Side-chain swaps in a minibinder against RimM

The target is RimM, a ribosome maturation factor from Bacteroidota.

Target sequence: MKDFYYLGIITKPFGYKGYAFVYLDTDQPENYSSLQSVFVKIDGELLPYMIEDFQYRGSNQAVVKFEGVEGDEIKDLLKMELYLPLSMLPPLTGNNFYYHEVIGFEVIDQQKGSIGKVADFLDVAQTSIMQVDCDGKEVLIPAVDELFIKLDRENKTIYIDAPEGLIDIYLHGA

Starting binder, 64 residues: MFKFRRKRKISEEEKKEAIIKMLPAFIILFKNRLKSSKPMSPKELRQYIVLYEFFIPLIEELLQ

A model of the two together, with the target as the first chain:
Amino acid sequence: MKDFYYLGIITKPFGYKGYAFVYLDTDQPENYSSLQSVFVKIDGELLPYMIEDFQYRGSNQAVVKFEGVEGDEIKDLLKMELYLPLSMLPPLTGNNFYYHEVIGFEVIDQQKGSIGKVADFLDVAQTSIMQVDCDGKEVLIPAVDELFIKLDRENKTIYIDAPEGLIDIYLHGA
Amino acid sequence: MFKFRRKRKISEEEKKEAIIKMLPAFIILFKNRLKSSKPMSPKELRQYIVLYEFFIPLIEELLQ
Repeated sequence: MKDFYYLGIITKPFGYKGYAFVYLDTDQPENYSSLQSVFVKIDGELLPYMIEDFQYRGSNQAVVKFEGVEGDEIKDLLKMELYLPLSMLPPLTGNNFYYHEVIGFEVIDQQKGSIGKVADFLDVAQTSIMQVDCDGKEVLIPAVDELFIKLDRENKTIYIDAPEGLIDIYLHGA
Repeated sequence: MFKFRRKRKISEEEKKEAIIKMLPAFIILFKNRLKSSKPMSPKELRQYIVLYEFFIPLIEELLQ
């Protein structure tokens, strides 16, 4: 099974020569201007398409020509989602990480010590919550910079500094 | 500076569930701290400010 990530969606035609607008749902859309192929989700299946021309237009928008998709044929691809293999995600270093990268990492709090392992990250509004599994109990830590000290990829560990008392509230069922 | 990057969306129900689980814990934390006579260090103050700033958008989303 190959793992893929969502890149964006084909929104509307551009001109009459098979080009289309694509919304790129990524923090760094300009990094994809040299993209040579992409997977299009059609009827629940990911099908590879070669990219003939890719023009980034700012504001997370690009104009794309797919090889072999001519004139009005682009209408068959409108609203189709675009995916790429996880292997094409830019590697992150330092304290930057992908959620999937750190699942299972040990979580060590400055005061409480080891409090368990990362179970998930939950995006809510414009923020995130780190869910930690501590022997079957759920500890929820705001994913904000001031509470995070260091990511140690080599030892698969995240160091945090939670407000005193917060973790105990979760562990004691307060 | 930490940069947190997601690969999946969560549902509106998952969002509400997370908020509902966190809210009582934060209320208890704040109540316990208000009962304490211990002076608040600059680090501790910054932690509480960041928690309030984190919490406001979550409450707004829950109340909509």

The site spans the target's loop around Phe97, strands carrying Leu122, Ile129 and Leu140, and the stretch from Pro163 to Tyr170, with acidic residues scattered throughout. The binder meets it with an N-terminal loop and two helices. Every structure and binding change here comes from a computer prediction, with nothing measured.

Each mutant is compared with the working design, the best so far, and swaps carry forward only where stated. Swapped residues are always the binder's.

1. Problem: Which direction does predicted binding move with Glu61 to Asp? Solution: Nowhere; it stays about flat. Glu61, on helix 2, only grazes target Val124 and Ala125. The shorter Asp still brushes Ala125, so little seems at stake.

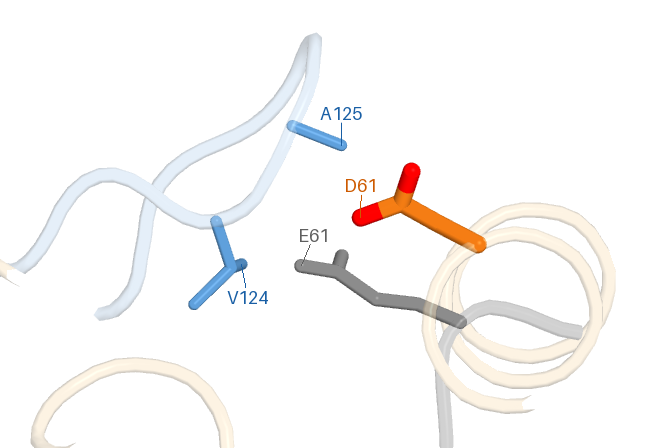
Glu61 to Asp beside target Val124 and Ala125, with the old side chain gray, the new one orange and target residues blue. The close-ups each come from a single predicted structure, whose polar contacts are dashed; the text follows the consensus of the predictions, so the two can differ.

2. Problem: Do Val50 to His, Leu51 to Glu and Leu58 to Phe together favour or disfavour predicted binding? Solution: They strongly disfavour it. These helix 2 positions originally rest on target Val144 and Glu146, Pro142 and Pro163, and Val124, respectively. No replacement keeps a stable contact, and the binder shifts. Disrupted hydrophobic packing is the likely cause, though no single swap can be blamed.

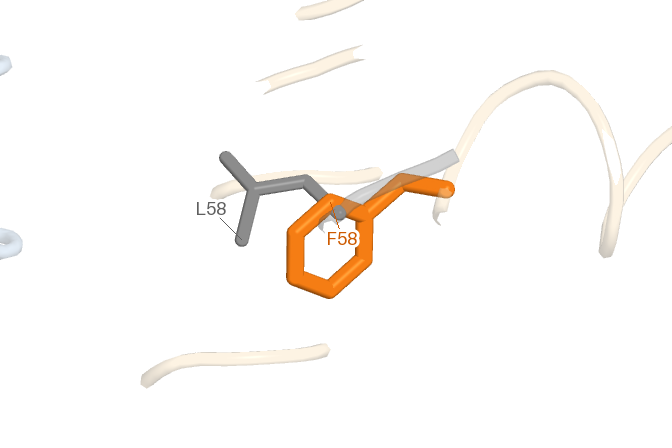
Leu58 to Phe, with the old binder overlaid on the new pose and no target residue near enough to draw.

3. Problem: Classify the mutant with Ala18 to Glu, Leu29 to Ser and Leu51 to Val by predicted affinity. Solution: Strongly affinity-reducing. Originally, Ala18 on helix 1 skims a hydrophobic patch including target Ile129, Leu29 lies against target Leu166 and Ile169, and Leu51 meets target Pro142 and Pro163. The mutant cannot be placed reliably, so any explanation is tentative, but adding charge and shrinking both leucines plausibly spoils the fit.

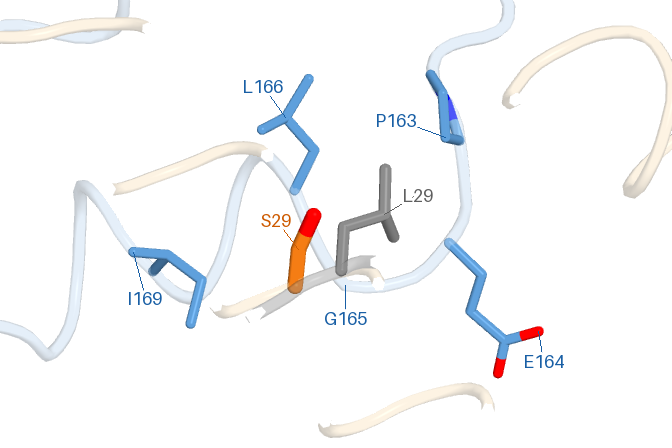
Leu29 to Ser near target Pro163, Leu166 and Ile169.

4. Problem: Is predicted binding improved by Lys3 to Val? Solution: It appears not; little changes. Loop residue Lys3 makes backbone hydrogen bonds to target Asn95, Asn96 and Phe97. Val instead leans on Phe97, and binder Arg6 loses its salt bridge to target Asp123. The contacts do not explain why these losses cost so little.

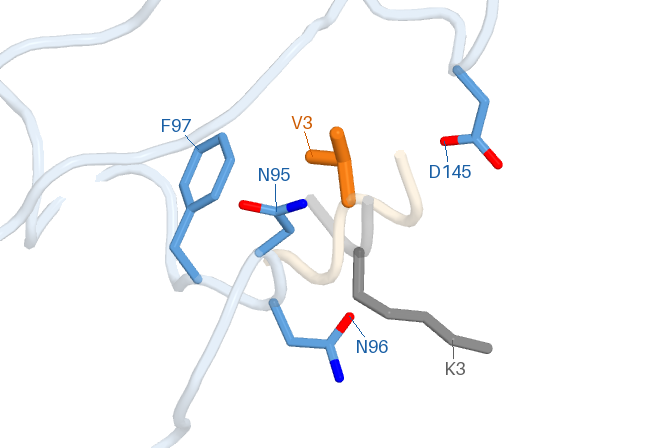
Lys3 to Val near target Asn95, Asn96 and Phe97.

5. Problem: Is the Val50 to Glu mutant predicted to bind less or more avidly? Solution: About equally avidly. Glu keeps Val's contacts with target Val144 and Glu146 and adds hydrogen bonds to the backbone of target Asp145 and Glu146. These may offset repulsion from Glu146 and the loss of binder Phe26's packing.

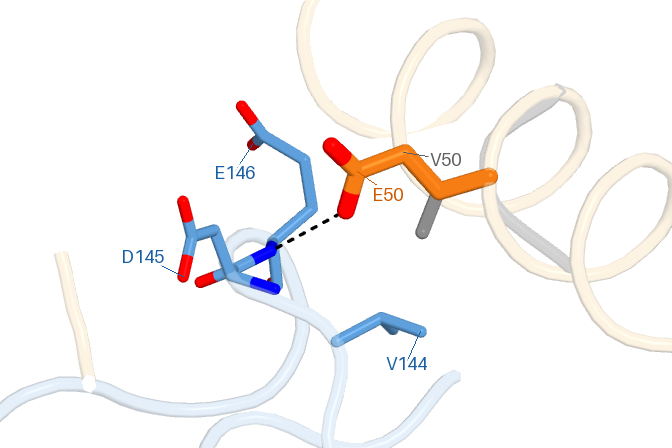
Val50 to Glu beside target Val144, Asp145 and Glu146.

6. Problem: Should I expect Ile28 to Thr to boost binding? Solution: No, expect little change. On helix 1, Ile28 touches target Ile169 and Ala174. The smaller, more polar Thr retains Ile169, suggesting that the Ala174 contact is dispensable.

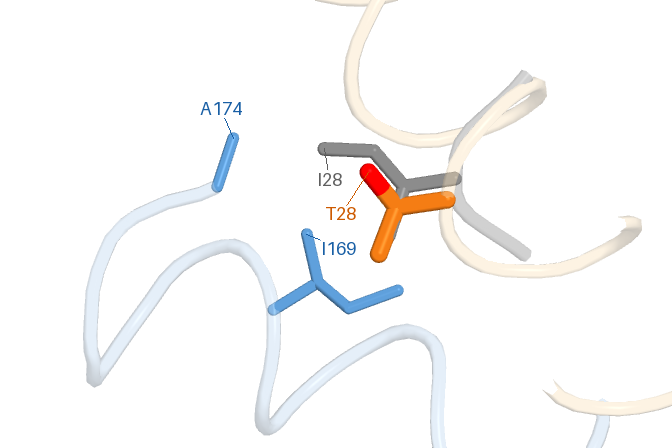
Ile28 to Thr near target Ile169 and Ala174.

7. Problem: Which way does predicted binding move with Phe2 to His? Solution: It stays roughly level. Phe2 nestles against target Phe148, Ile149 and Lys150, whereas His moves to target Asn96. Binder Met1 picks up Phe148, so the loop may compensate by rearranging.

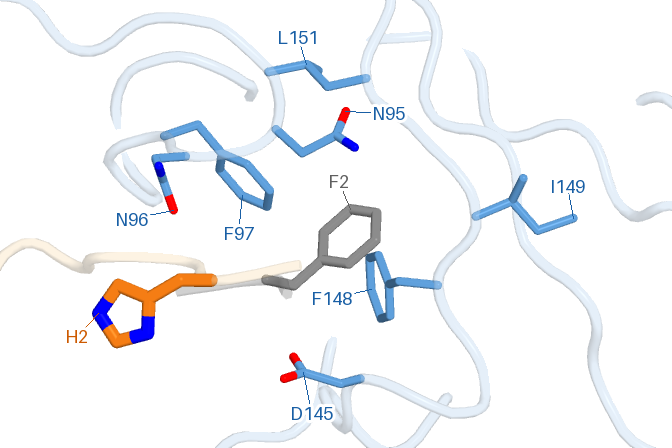
Phe2 to His near target Asn96, Phe148 and Ile149.

8. Problem: Do Lys7 to Gly, Pro24 to Lys and Ile27 to Phe together favour or disfavour predicted binding? Solution: They favour it, and this mutant becomes the working design. Loop residue Lys7 rests on target His100, while Gly only skims target Tyr99, Phe121 and Asp123. Positions 24 and 27 make no lasting target contact before or after. Binder Arg8 gains packing against target Asp120, and binder Lys21 against target Tyr170. Glycine may let the loop settle, and removing proline may steady helix 1, but the contributions cannot be separated.

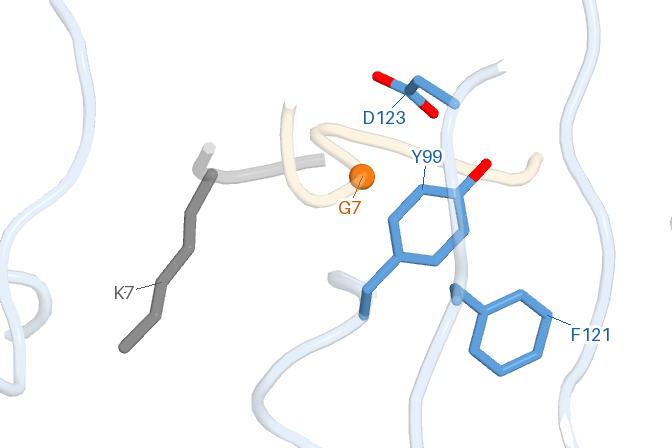
Lys7 to Gly near target Tyr99, Phe121 and Asp123, with the old binder overlaid on the new pose.

9. Problem: Classify the mutant with Lys21 to Leu, Val50 to Phe and Leu51 to Asn by predicted affinity. Solution: Strongly affinity-reducing. Leu21, on helix 1, keeps target Leu140 but loses target Tyr170 and the salt bridge to target Glu138. Phe50 retains Val's partners, while polar Asn51 lets go of target Pro142. Losing Leu51 is a plausible cause, though it is not isolated.

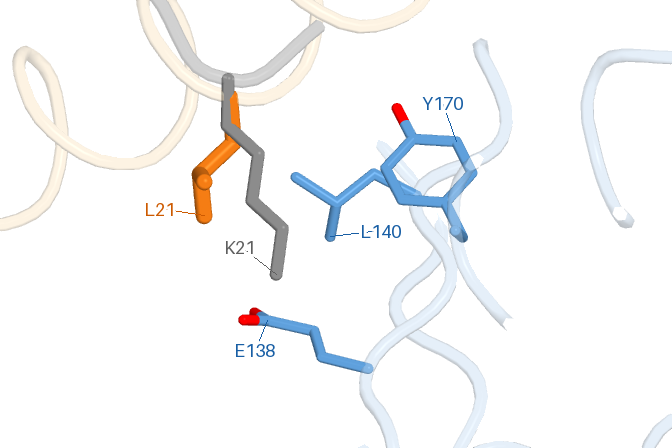
Lys21 to Leu near target Glu138, Leu140 and Tyr170.

10. Problem: Is predicted binding improved by Met1 to Lys, Arg8 to Thr and Lys21 to Ile? Solution: It appears not; little changes. Position 1 still touches target Asp145. Thr8 trades Arg's salt bridge with target Asp120 for a hydrogen bond, preserving the backbone bonds to target Phe121 and Asp123. Ile21 keeps only target Leu140, so the Glu138 salt bridge seems expendable in this combination.

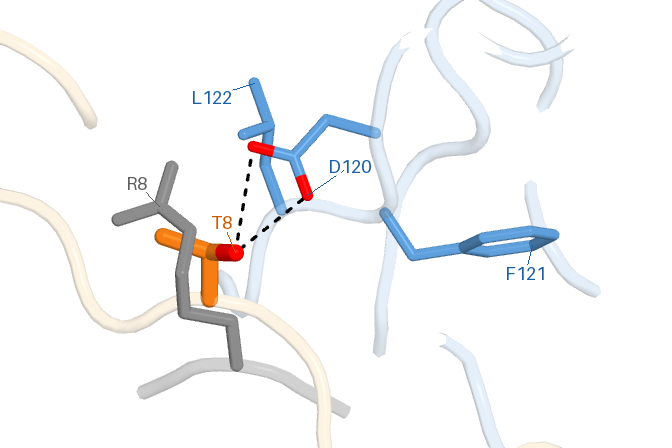
Arg8 to Thr near target Asp120, Phe121 and Leu122.

11. Problem: Is the Met1 to Ile mutant predicted to bind less or more avidly? Solution: About equally avidly. Both side chains touch target Asp145, and this end of the chain seems undemanding.

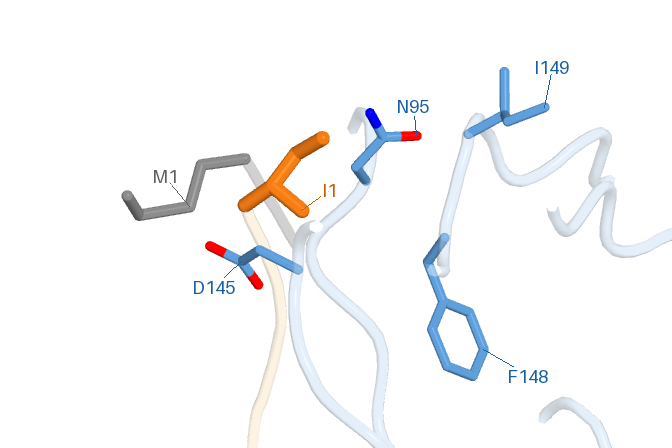
Met1 to Ile near target Asp145 and Phe148.

12. Problem: Should I expect Lys3 to Val to boost binding in the current working design? Solution: Yes, a boost is predicted, and the swap carries forward. Val keeps Lys's contact with target Asn96, while the backbone hydrogen bond moves from target Phe97 to Asn95. Valine suits an extended backbone, but it was neutral in mutant 4, so the benefit apparently depends on the swaps adopted since.

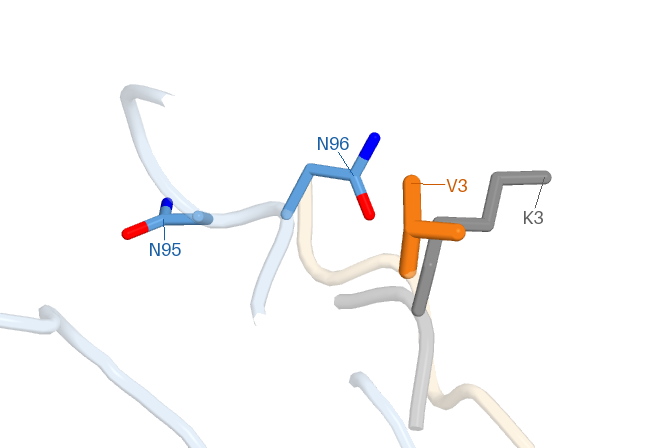
Lys3 to Val beside target Asn95 and Asn96.

13. Problem: Which direction does predicted binding move with Ala25 to Glu? Solution: Sharply downward. Ala25, on helix 1, sits against target Tyr170. Glu keeps that contact and reaches target Ile169, but probably pays for pushing a larger, charged group against a hydrophobic surface.

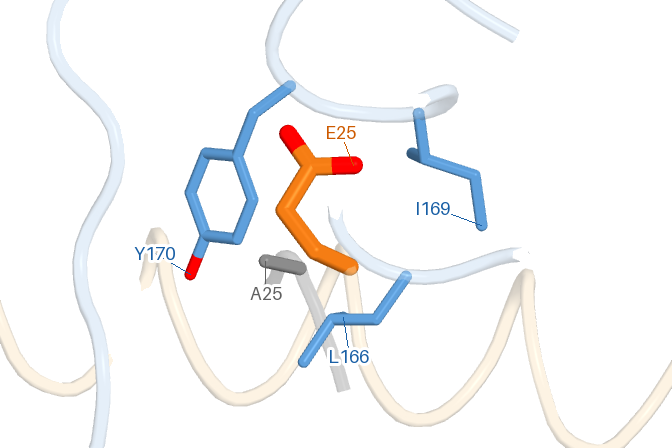
Ala25 to Glu near target Leu166, Ile169 and Tyr170.

14. Problem: Do Ile10 to Leu, Glu17 to Arg and Pro57 to Asn together favour or disfavour predicted binding? Solution: They do neither. Leu preserves the loop's contact with target Leu122. The other positions previously had no stable partner; now Arg17 pairs with target Glu138 and Asn57 grazes target Ala125. Binder Arg46 loses its salt bridge to target Glu146, perhaps cancelling any gain.

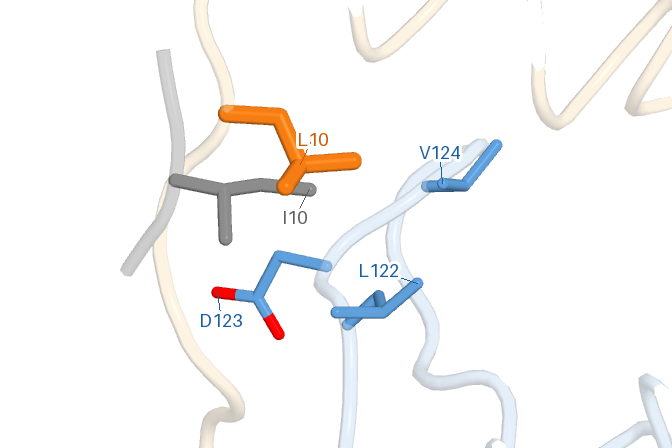
Ile10 to Leu near target Leu122, Asp123 and Val124.

15. Problem: Classify the Met22 to Trp mutant by predicted affinity. Solution: Affinity-reducing. Met22, on helix 1, fits among target Ile129, Leu140 and Pro142. Trp exchanges Leu140 for target Leu166, suggesting that its rigid ring fits less well than flexible methionine.

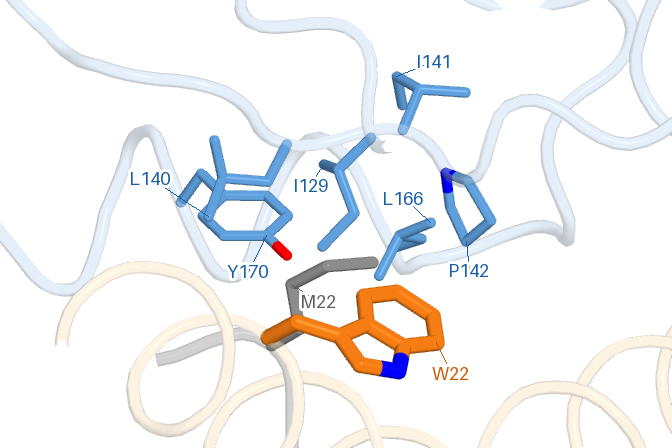
Met22 to Trp among target Ile129, Leu140, Pro142 and Leu166.

16. Problem: Is predicted binding improved by Leu29 to Phe? Solution: It appears not; binding worsens. Phe keeps target Pro163, Gly165 and Leu166 but loses Ile169, and binder Leu51 leaves target Pro142 and Pro163. The larger ring may pry neighbouring contacts apart.

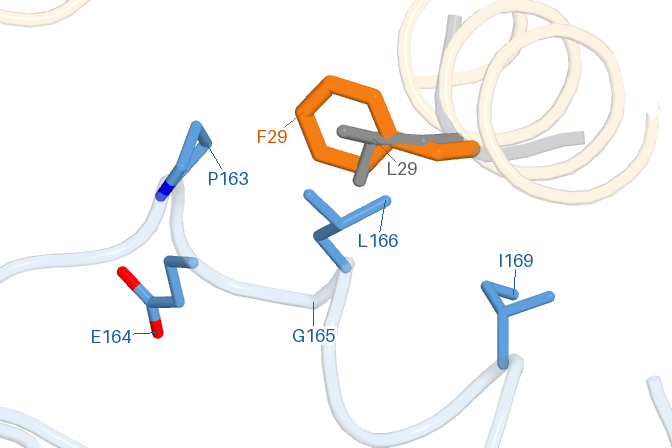
Leu29 to Phe near target Pro163, Gly165, Leu166 and Ile169.

17. Problem: Is the Arg5 to Gln mutant predicted to bind less or more avidly? Solution: About equally avidly. In the loop, both residues lie against target Leu92 and Tyr98 and hydrogen-bond to target Asn96; Gln also touches target Phe97. The charge seems unnecessary.

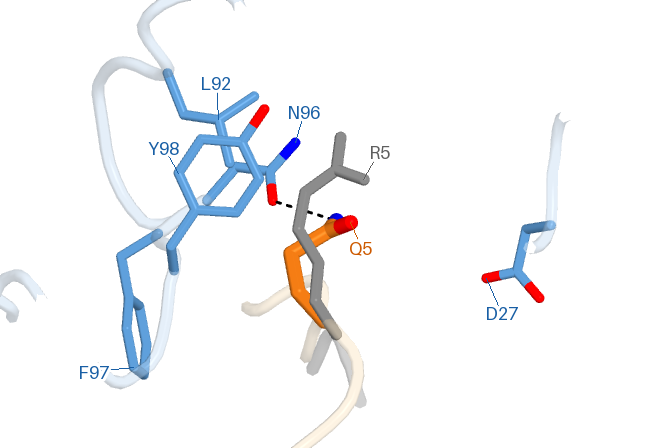
Arg5 to Gln near target Leu92, Asn96, Phe97 and Tyr98.

18. Problem: Should I expect Ile10 to Arg to boost binding? Solution: No, expect a decline. Arg still touches target Leu122 and adds a salt bridge to target Asp120. However, binder Arg8 loses its packing against Asp120 and its backbone bond to target Asp123, so the two arginines may compete.

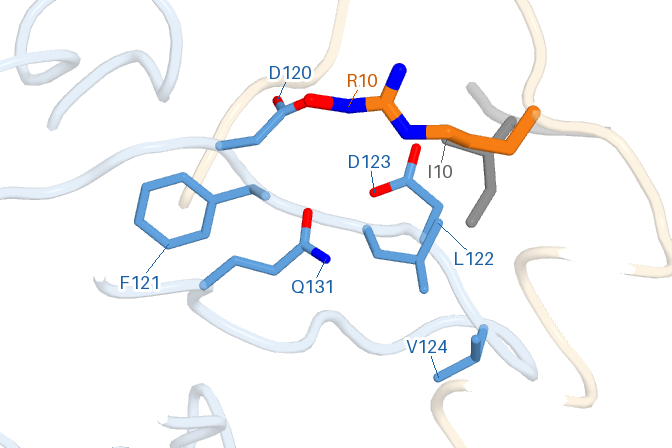
Ile10 to Arg near target Asp120, Leu122 and Asp123.

The best design is mutant 12, which carries Lys3 to Val, Lys7 to Gly, Pro24 to Lys and Ile27 to Phe. It is predicted to bind better than the starting binder, with a confidently modelled interface.

Final sequence: MFVFRRGRKISEEEKKEAIIKMLKAFFILFKNRLKSSKPMSPKELRQYIVLYEFFIPLIEELLQ

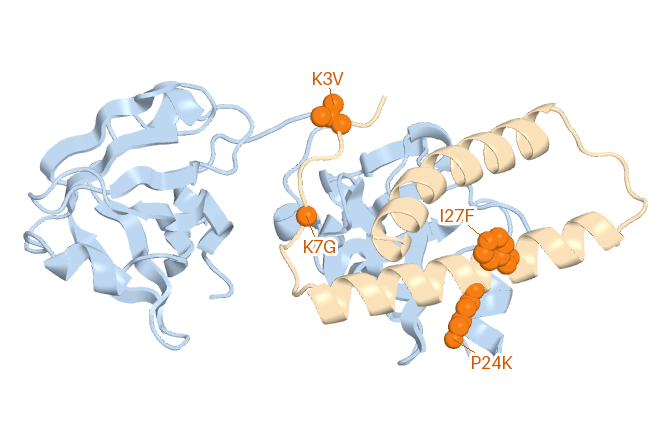
The final complex, with the target pale blue, the binder pale orange and side chains that differ from the start as orange spheres.

Against this target, the predictions favour hydrophobic side chains of well-matched size. On helix 1, that means flexible Met22 against target Ile129, Leu140 and Pro142, small Ala25 against target Tyr170, and Leu29 against target Leu166 and Ile169. On helix 2, Leu51 over target Pro142 and Pro163 looks worth keeping: every mutant replacing it fares far worse, although each carries other swaps.

In the binder's loop, the predictions favour backbone hydrogen bonds to target Asn95, Phe121 and Asp123, Val3 in the company of Gly7, Lys24 and Phe27, and Ile or Leu at position 10 against target Leu122. Binder positions 1, 2, 5, 28, 50 and 61 tolerate the single swaps tried. The changes to avoid are bulky rings at 22 and 29, Glu at 25 and Arg at 10; a new salt bridge does not by itself improve predicted binding.